# Fitting a nanobody to the surface of CheW

How can a binder cover an oily patch of protein while also satisfying the polar backbone that runs through it? Burying nonpolar side chains is generally favorable, but an amide or carbonyl that loses its water needs a new hydrogen-bond partner. That was the problem posed by a site of helices, loops and strands on our target, the chemotaxis protein CheW from Thiofilum.

The target sequence: MSVETASANVVSSTTPLTQFYYQVGTHALLLEPDTLAEVLMQVSHSPLPFPPNWCKGLVAVRGDFYPLVDMHYILYGQTSTLQNPKLLWLKPAHSSAIVITCDSYPKALKFDNSPTPSTHDAPLPSWIHGVIHYNDKTLLLADHQTLIQRLMQATHL

The starting nanobody: QVQLVESGGGSVQAGGSLRLSCAASGKIFSDGAMGWFRQAPGKEREGVAALNLFGINTYYADSVKGRFTVSLDNAKNTVYLQMNSLKPEDTALYYCAASTSGGVDWFYRPTAPYWGQGTQVTVSA

Predicted starting complex, target first:
């Protein structure tokens, strides 16, 4: 019956007019304004023995190692088969960083008018606050701090 | 250490509706998967519906698409199966199942590490 539980206020009241999103398969994820993001251009990853299913290995960034998160596995429950995934280093304000896979380089999105709340035909995990529609795009409102916290809690490495 | 408690089964006439609930306890919730399987007499257990607790997709057997809906209440650690337009062939013992890691690939190979005791659904013509 009702889909108005998605809050337009999350985007319009606290979100800057320009935000960035990244693509994973058919879905776009909106980066929260206080998460730092950096495109990694020419990196390789090292395999881990017995990694969690979401983990494709470790990526070295400026002398530190970060887990490489398979975002297709996270969103769709199946390991990515991308031939040339893009790697994005993400650092939320109050958590450790990770590196994620995504389908294309992040893009800027300017909110010249208010986005409308939208729905997803499946339940949303706790790290996705809601869904919005803006122009011809459907965007998942991500909380990468919560995602990282859950990934680290689930792993007993 | 994961416990699954099912409820909501019963008897209904064809065309009716039932809602199954499965409450989960333990450490499975944050990165696991949950779903529903069923087993009719003389048949193998089959996946009915499932979702990934990290992700955004649901999965359904072809025979139930459009009639059954799986949903999640994160606050209660509970997965629901709304079954509408029930048919006599939906009669089965319905099991909640869960995995503490990974995606929903166990839905296609019914080998989940945790199972509920099952709840009977009977649909009369």
């Amino acid at each position: 019956m009702s889909v108005e539980t998605a809050s337009a206020n999350v985007v319009s009241s606290t979100t800057p007019l320009t935000q960035f999103y990244y693509q994973v398969g058919t879905h776009a994820l909106l980066l929260e304004p206080d998460t730092l993001a950096e495109v990694l251009m020419q990196v390789s990853h090292s395999p881990l023995p017995f990694p969690p299913n979401w983990c494709k290995g470790l990526v070295a960034v400026r002398g530190d190692f970060y887990p490489l998160v398979d975002m297709h596995y996270i969103l769709y429950g199946q390991t990515s088969t991308l031939q040339n995934p893009k790697l994005l280093w993400l650092k939320p304000a109050h958590s450790s960083a990770i590196v994620i896979t995504c389908d294309s380089y992040p893009k800027a999105l300017k909110f010249d008018n208010s986005p409308t709340p939208s729905t997803h035909d499946a339940p949303l995990p706790s790290w996705i606050h809601g869904v919005i529609h803006y122009n011809d795009k459907t965007l998942l409102l991500a909380d990468h701090q919560t995602l990282i916290q859950r990934l680290m809690q689930a792993t007993h490495l | 250490q994961v416990q699954l408690v099912e409820s909501g089964g019963g008897s209904v006439q064809a065309g009716g509706s039932l809602r199954l609930s499965c409450a989960a306890s333990g450490k499975i919730f944050s990165d696991g998967a949950m779903g529903w399987f069923r087993q009719a007499p003389g048949k193998e257990r089959e996946g009915v519906a499932a979702l990934n607790l990290f992700g955004i997709n649901t999965y359904y057997a072809d025979s139930v698409k459009g009639r059954f809906t799986v949903s999640l209440d994160n606050a209660k650690n509970t997965v629901y199966l709304q079954m509408n337009s029930l048919k006599p062939e939906d009669t089965a013992l319905y099991y909640c199942a869960a995995s503490t890691s990974g995606g929903v690939d166990w839905f296609y190979r019914p080998t989940a590490p945790y199972w509920g005791q099952g709840t009977q659904v009977t649909v009369s013509a």

Every structure and binding effect described here was computed, and none was measured. Residues are numbered sequentially along each chain, without an antibody numbering scheme.

At the start, the binder made most of its contacts through its second binding loop, CDR2. Its Phe54 lay against the target's Ile74, Leu147, Arg150 and Leu151, and its Ile56 sat among the target's His27, Leu75, Tyr76, His120 and Leu140. CDR1 and CDR3 added a few contacts. Each trial changed the baseline, meaning the best design up to that point.

## Trial 1: Binder positions 29, 53 and 57

The first trial changed phenylalanine 29 to valine, leucine 53 to methionine and asparagine 57 to aspartate, and it came out far behind in the prediction. In the baseline, Asn57 of CDR2 rested on the target's Tyr76, while the other two residues only grazed CheW. The variant could not be placed reliably on the target, so no contacts explained the loss. The starting design remained the baseline.

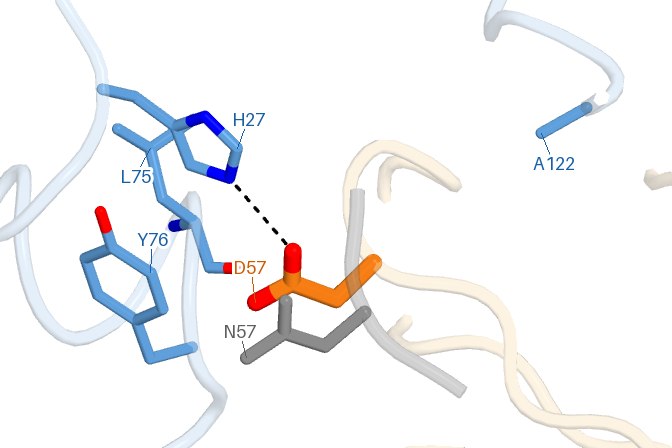
Binder asparagine 57 (gray) to aspartate (orange), with the target's His27, Leu75, Tyr76 and Ala122 in blue. Dashes in these pictures mark polar contacts in a single prediction; the description keeps to bonds found in a majority of the models.

## Trial 2: Binder positions 31, 53 and 58

With aspartate 31 changed to methionine, leucine 53 to valine and threonine 58 to isoleucine, predicted binding was essentially unchanged. In CDR2, Ile58 reached the target's Pro123 as well as Ala122, and Val53 remained marginal. In CDR1, Met31 gave up the contact with the target's Ala154. Gains and losses elsewhere may also have canceled, and none of these changes was kept.

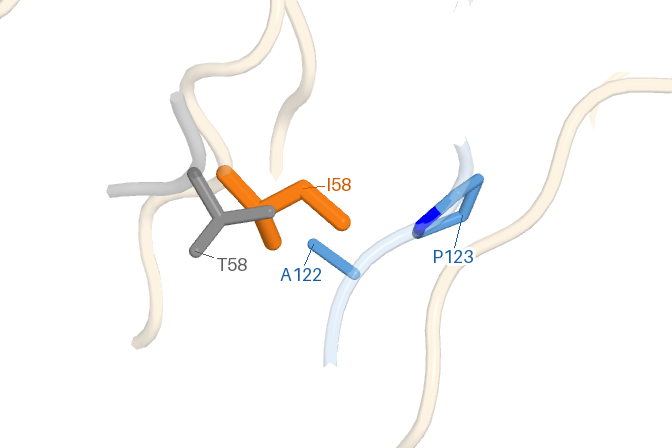
Binder threonine 58 to isoleucine, beside the target's Ala122 and Pro123.

## Trial 3: Binder positions 28 and 32

Two CDR1 changes, isoleucine 28 to threonine and glycine 32 to phenylalanine, gave a design predicted to bind more tightly. Position 28 made no lasting contact in either form. Neither had Gly32, but the new ring settled against the target's Trp54 and Leu151. Covering those nonpolar side chains was the likeliest source of the gain, although the changes were not tested separately. Both entered the baseline.

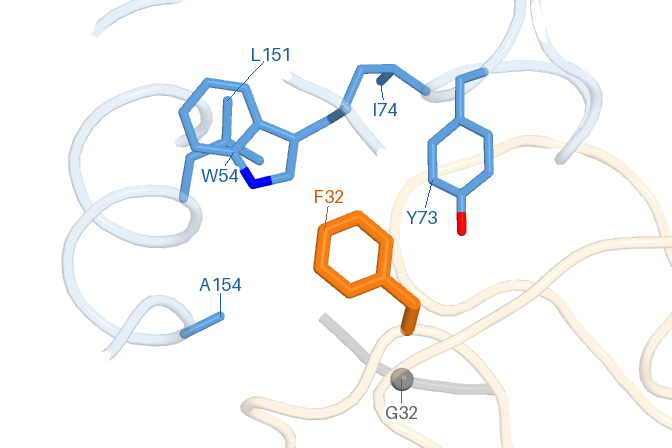
Binder glycine 32 to phenylalanine, with the target's Trp54, Tyr73, Ile74, Leu151 and Ala154.

## Trial 4: Binder positions 55, 102 and 104

Changing glycine 55 to phenylalanine, glycine 102 to alanine and valine 104 to isoleucine greatly reduced predicted binding. Gly55 of CDR2 had formed a backbone-to-backbone hydrogen bond with the target's Ile74. In CDR3, Gly102 had bonded to the target's Tyr73, and Val104 had touched its Gln78. A bulky ring might not fit where two backbones meet, but with three changes and no trustworthy model of the complex, that was conjecture. The baseline stood.

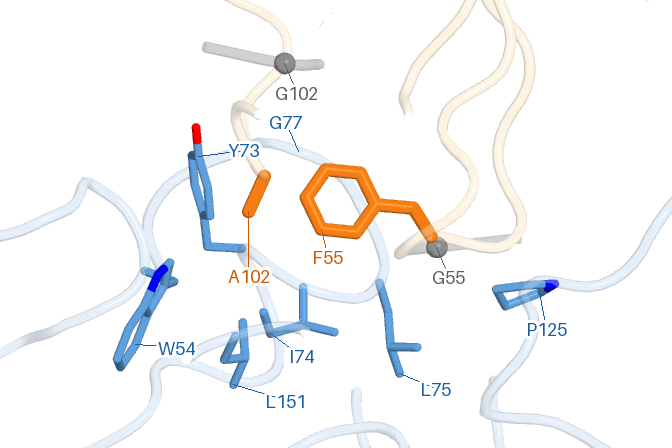
Binder glycine 55 to phenylalanine and glycine 102 to alanine, with target residues including Tyr73, Ile74, Leu75 and Gly77.

## Trial 5: Binder positions 32 and 59

Next came phenylalanine 32 to tyrosine and tyrosine 59 to arginine, a pair that was far inferior by the score. The binder's Phe32 had lain on the target's Trp54 and Leu151, and its Tyr59 had hydrogen-bonded to the backbone of the target's Tyr76. A hydroxyl in a nonpolar contact or a new charge in CDR2 could each have been costly, but no dependable binding geometry emerged to tell them apart. Both were dropped.

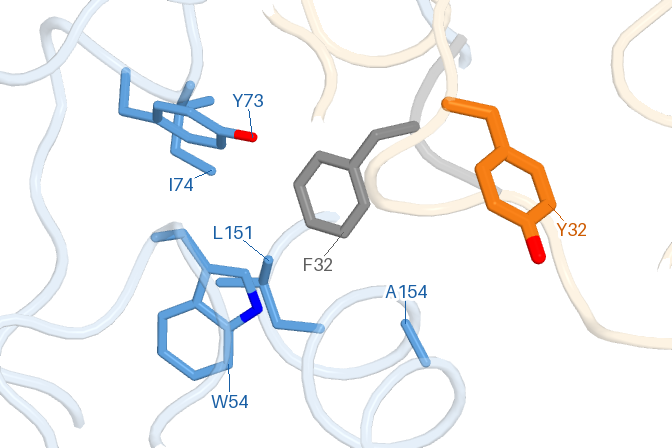
Binder phenylalanine 32 to tyrosine, near the target's Trp54, Tyr73, Ile74, Leu151 and Ala154.

## Trial 6: Binder position 101

Serine 101 to aspartate, alone in CDR3, was expected to reduce affinity sharply. Serine had hydrogen-bonded to the target's Asn53, whereas aspartate bonded to its Tyr73. Although some contacts appeared elsewhere, the binder's Phe32, Phe54 and Ile56 lost touch with the target's Trp54, Leu147 and Tyr76, respectively. In this baseline, accommodating the carboxylate seemed to disturb packing across the site. The change was not kept.

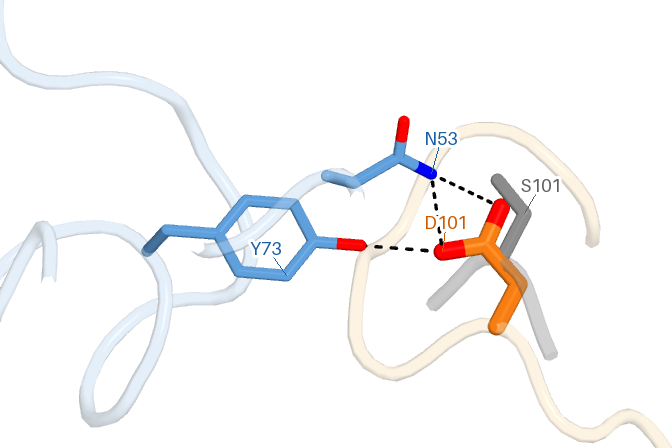
Binder serine 101 to aspartate, with the target's Asn53 and Tyr73.

## Trial 7: Binder position 102

Glycine 102 to alanine, now by itself, came out ahead in the prediction and joined the baseline. The backbone hydrogen bond to the target's Tyr73 persisted, and the binder's Tyr59 lost its bond to the target's Tyr76, so the contacts did not explain the gain. Alanine may have made CDR3 less flexible. The result also suggested that the loss in trial 4 involved the other two changes.

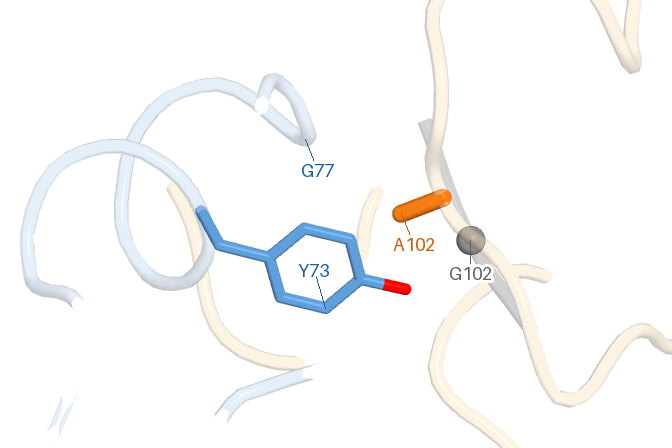
Binder glycine 102 to alanine, beside the target's Tyr73 and Gly77.

## Trial 8: Binder position 54

Predicted binding improved when phenylalanine 54 was changed to leucine. In this baseline, the ring had contacted the target's Arg150 and Leu151. Leucine contacted its Ile74 and Arg150 and preserved the backbone hydrogen bond to its Trp127. The binder's Ile56 also gained packing against the target's Leu75, and its Ala102 against the target's Tyr73, though some other contacts disappeared. Perhaps the smaller hydrophobic side chain let the loops seat more comfortably. Leu54 was carried forward.

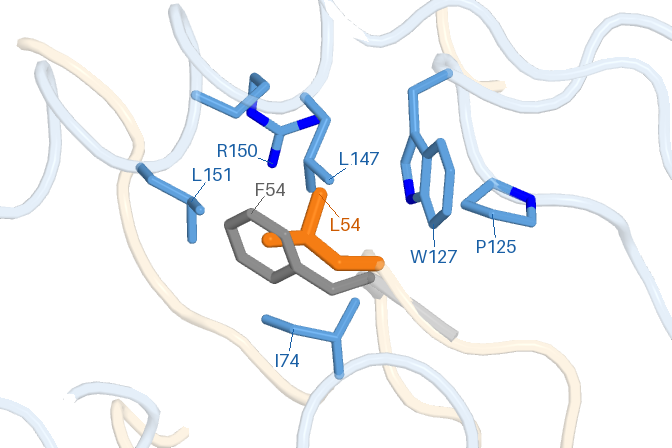
Binder phenylalanine 54 to leucine, among target residues including Ile74, Trp127, Arg150 and Leu151.

## Trial 9: Binder positions 53, 56 and 57

A design changing leucine 53 to valine, isoleucine 56 to proline and asparagine 57 to isoleucine was predicted to bind much more weakly. The binder's Val53 stayed peripheral, and its Ile57 leaned on the target's Tyr76. The conspicuous loss was at position 56, where proline kept only the target's His27 and Leu75 and gave up backbone hydrogen bonds to Leu75 and His120. That made proline a suspect without isolating it. The baseline was retained.

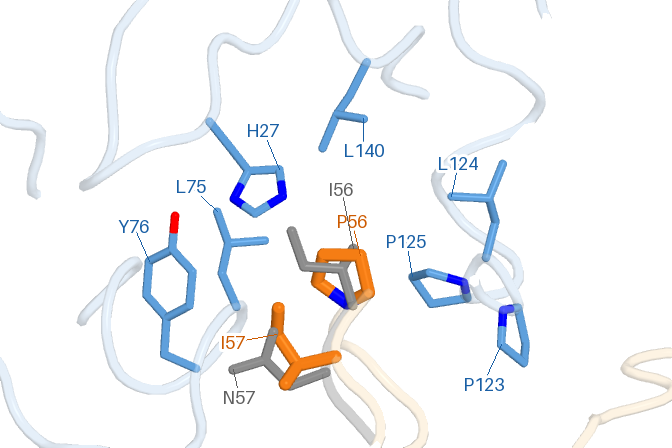
Binder isoleucine 56 to proline and asparagine 57 to isoleucine, with target residues including His27, Leu75 and Tyr76.

## Trial 10: Binder position 56

On its own, isoleucine 56 to proline fell far behind in the prediction. Proline still touched the target's His27, Leu75 and His120, but no longer its Tyr76 or Leu140, and isoleucine's backbone hydrogen bonds were gone. Proline has no amide hydrogen to donate and constrains the backbone, which plausibly spoiled the pairing. A new bond from the binder's Asn57 to the backbone of the target's Leu75 apparently could not compensate. Isoleucine stayed.

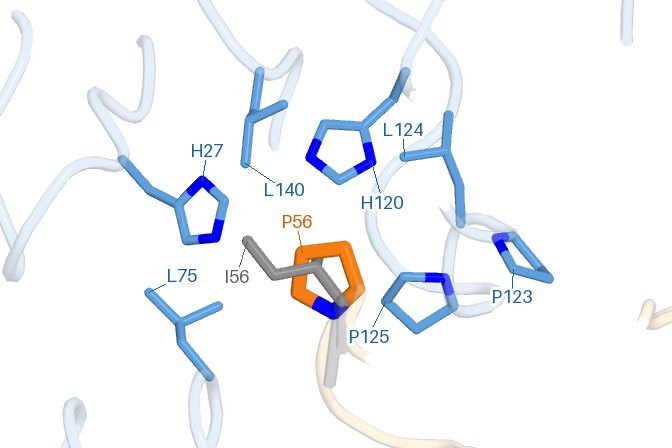
Binder isoleucine 56 to proline, with target residues including His27, Leu75, His120 and Leu140.

## Trial 11: Binder positions 31, 101 and 105

Together, aspartate 31 to threonine, serine 101 to aspartate and aspartate 105 to glutamate were superior by the score, and all three were adopted. Where Asp31 had made no stable contact, Thr31 formed a backbone hydrogen bond to the target's Arg150. Asp101 bonded to the target's Asn53 and Tyr73, which serine had only brushed in this baseline. Position 105 remained without a steady partner. The binder's Asn52 and Asn57 also gained bonds to the target backbone, at Ile74 and Tyr76 respectively.

Recall that Asp101 alone had been strongly unfavorable in trial 6. Its effect may have depended on its companions or on the intervening changes, so no single residue earned the credit.

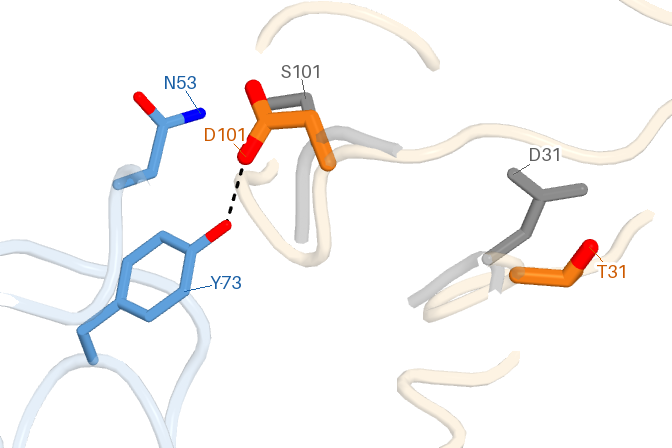
Binder serine 101 to aspartate and aspartate 31 to threonine, with the target's Asn53 and Tyr73.

## Trial 12: Binder position 56

Isoleucine 56 to proline, applied to the new baseline, reduced predicted binding. Proline contacted the target's His27, His120 and Pro125, but lost its Leu75, Tyr76 and Leu140, along with the backbone hydrogen bonds. The penalty was milder than in trial 10, though probably of the same origin, and the change was discarded.

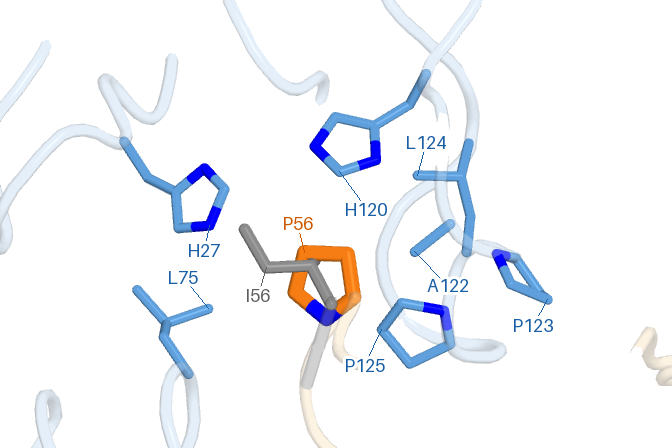
Binder isoleucine 56 to proline, near target residues including His27, Leu75, His120 and Pro125.

## Trial 13: Binder position 52

Asparagine 52 to leucine came out about level in the prediction. This CDR2 position traded a hydrogen bond to the backbone of the target's Ile74 for packing against its Tyr76. Among other shifts, the binder's Tyr59 replaced its Asn57 as partner to that tyrosine's backbone. The exchanges appeared to balance, and the baseline kept asparagine.

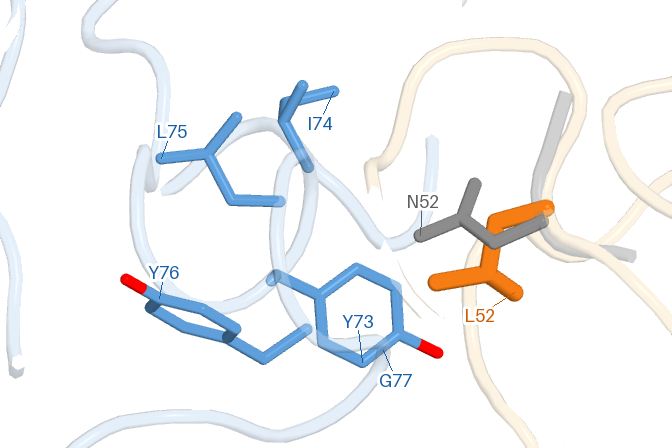
Binder asparagine 52 to leucine, alongside the target stretch from Tyr73 to Gly77.

## Trial 14: Binder position 57

The single change of asparagine 57 to isoleucine was expected to reduce affinity greatly. Asparagine had both rested on the target's Tyr76 and hydrogen-bonded to its backbone. Isoleucine preserved only the packing, so the likely cost was a polar backbone group left without its partner. The baseline did not change.

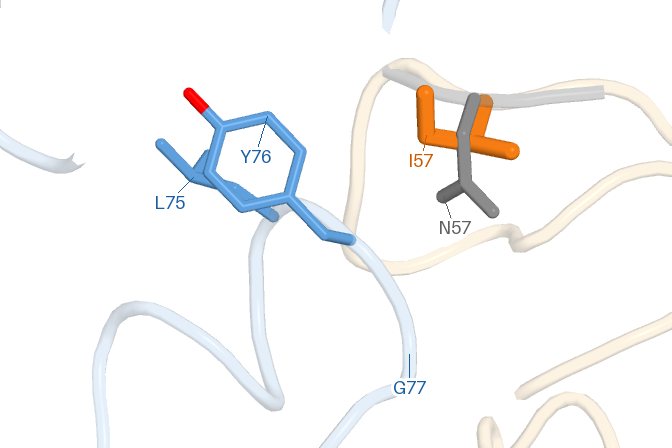
Binder asparagine 57 to isoleucine, with the target's Leu75, Tyr76 and Gly77.

## Trial 15: Binder position 57

With asparagine 57 changed to glycine, the nanobody was predicted to bind more weakly. Glycine lost both interactions with the target's Tyr76 and merely skimmed its Leu75. Next door, the binder's Ile56 lost packing with the target's Leu75 and Leu140 and its bond to the target's His120, suggesting a loosened loop. The contacts did not explain why glycine cost less than isoleucine. Asparagine was retained.

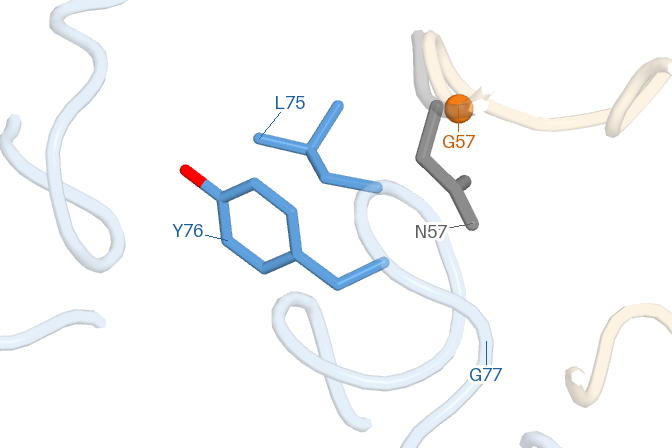
Binder asparagine 57 to glycine, beside the target's Leu75, Tyr76 and Gly77.

## Trial 16: Binder positions 29, 56 and 58

Phenylalanine 29 to serine, isoleucine 56 to asparagine and threonine 58 to methionine made a design far inferior by the score. The binder's Asn56 abandoned isoleucine's partners, bonding instead to the backbone of the target's Pro123 and touching its Pro125. Ser29 and Met58 kept only faint contact with the target's Gln153 and Ala122, respectively. A polar amide probably suited the largely nonpolar pocket poorly, but all three changes could have contributed. None was kept.

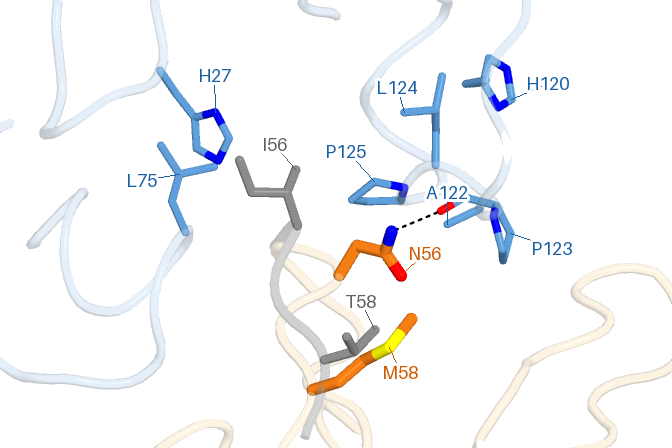
Binder isoleucine 56 to asparagine and threonine 58 to methionine, with target residues including Leu75, Ala122, Pro123 and Pro125.

## What this target wants from a binder

The best design was the one from trial 11, which came out far ahead of the starting nanobody in the prediction. Its new residues were Thr28, Thr31, Phe32, Leu54, Asp101, Ala102 and Glu105.

Its sequence: QVQLVESGGGSVQAGGSLRLSCAASGKTFSTFAMGWFRQAPGKEREGVAALNLLGINTYYADSVKGRFTVSLDNAKNTVYLQMNSLKPEDTALYYCAASTDAGVEWFYRPTAPYWGQGTQVTVSA

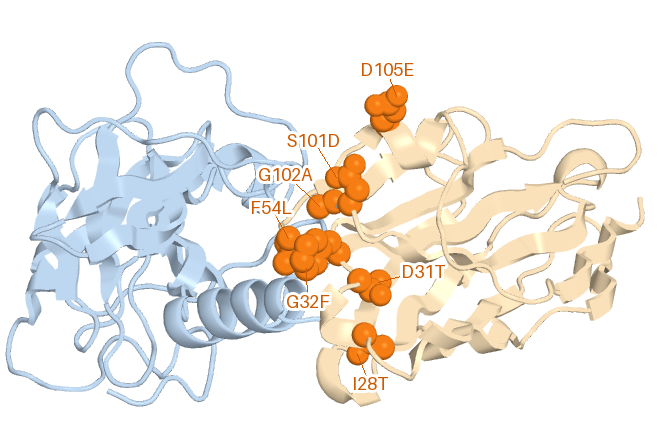
The whole final complex, with the target in pale blue, the binder in pale orange and the side chains that differ from the start as orange spheres.

The predictions favored a CDR2 that answered both halves of our opening problem. For nonpolar cover, they preferred leucine to phenylalanine at binder position 54, against the target's Ile74, Arg150 and Leu151, and they favored isoleucine at 56, among the target's His27, Leu75, Tyr76, His120 and Leu140. For polar partners, the binder offered the backbones of Gly55 and Ile56 and the side chains of Asn52 and Asn57 to the target backbone from Ile74 to Tyr76. Position 52 tolerated leucine, whereas 57 favored its neutral amide.

Around that core, the favored design placed an aromatic Phe32 on the target's Trp54 and a small Ala102 on its Tyr73. The binder's Asp101 bridged the target's Asn53 and Tyr73, but was favored only as part of a combination.

The clearest things to avoid, by these predictions, were proline at binder position 56 and isoleucine or glycine at 57. A bulky residue at 55, asparagine at 56, aspartate at 57, tyrosine at 32 and arginine at 59 also deserved caution, although each was tried only alongside other changes.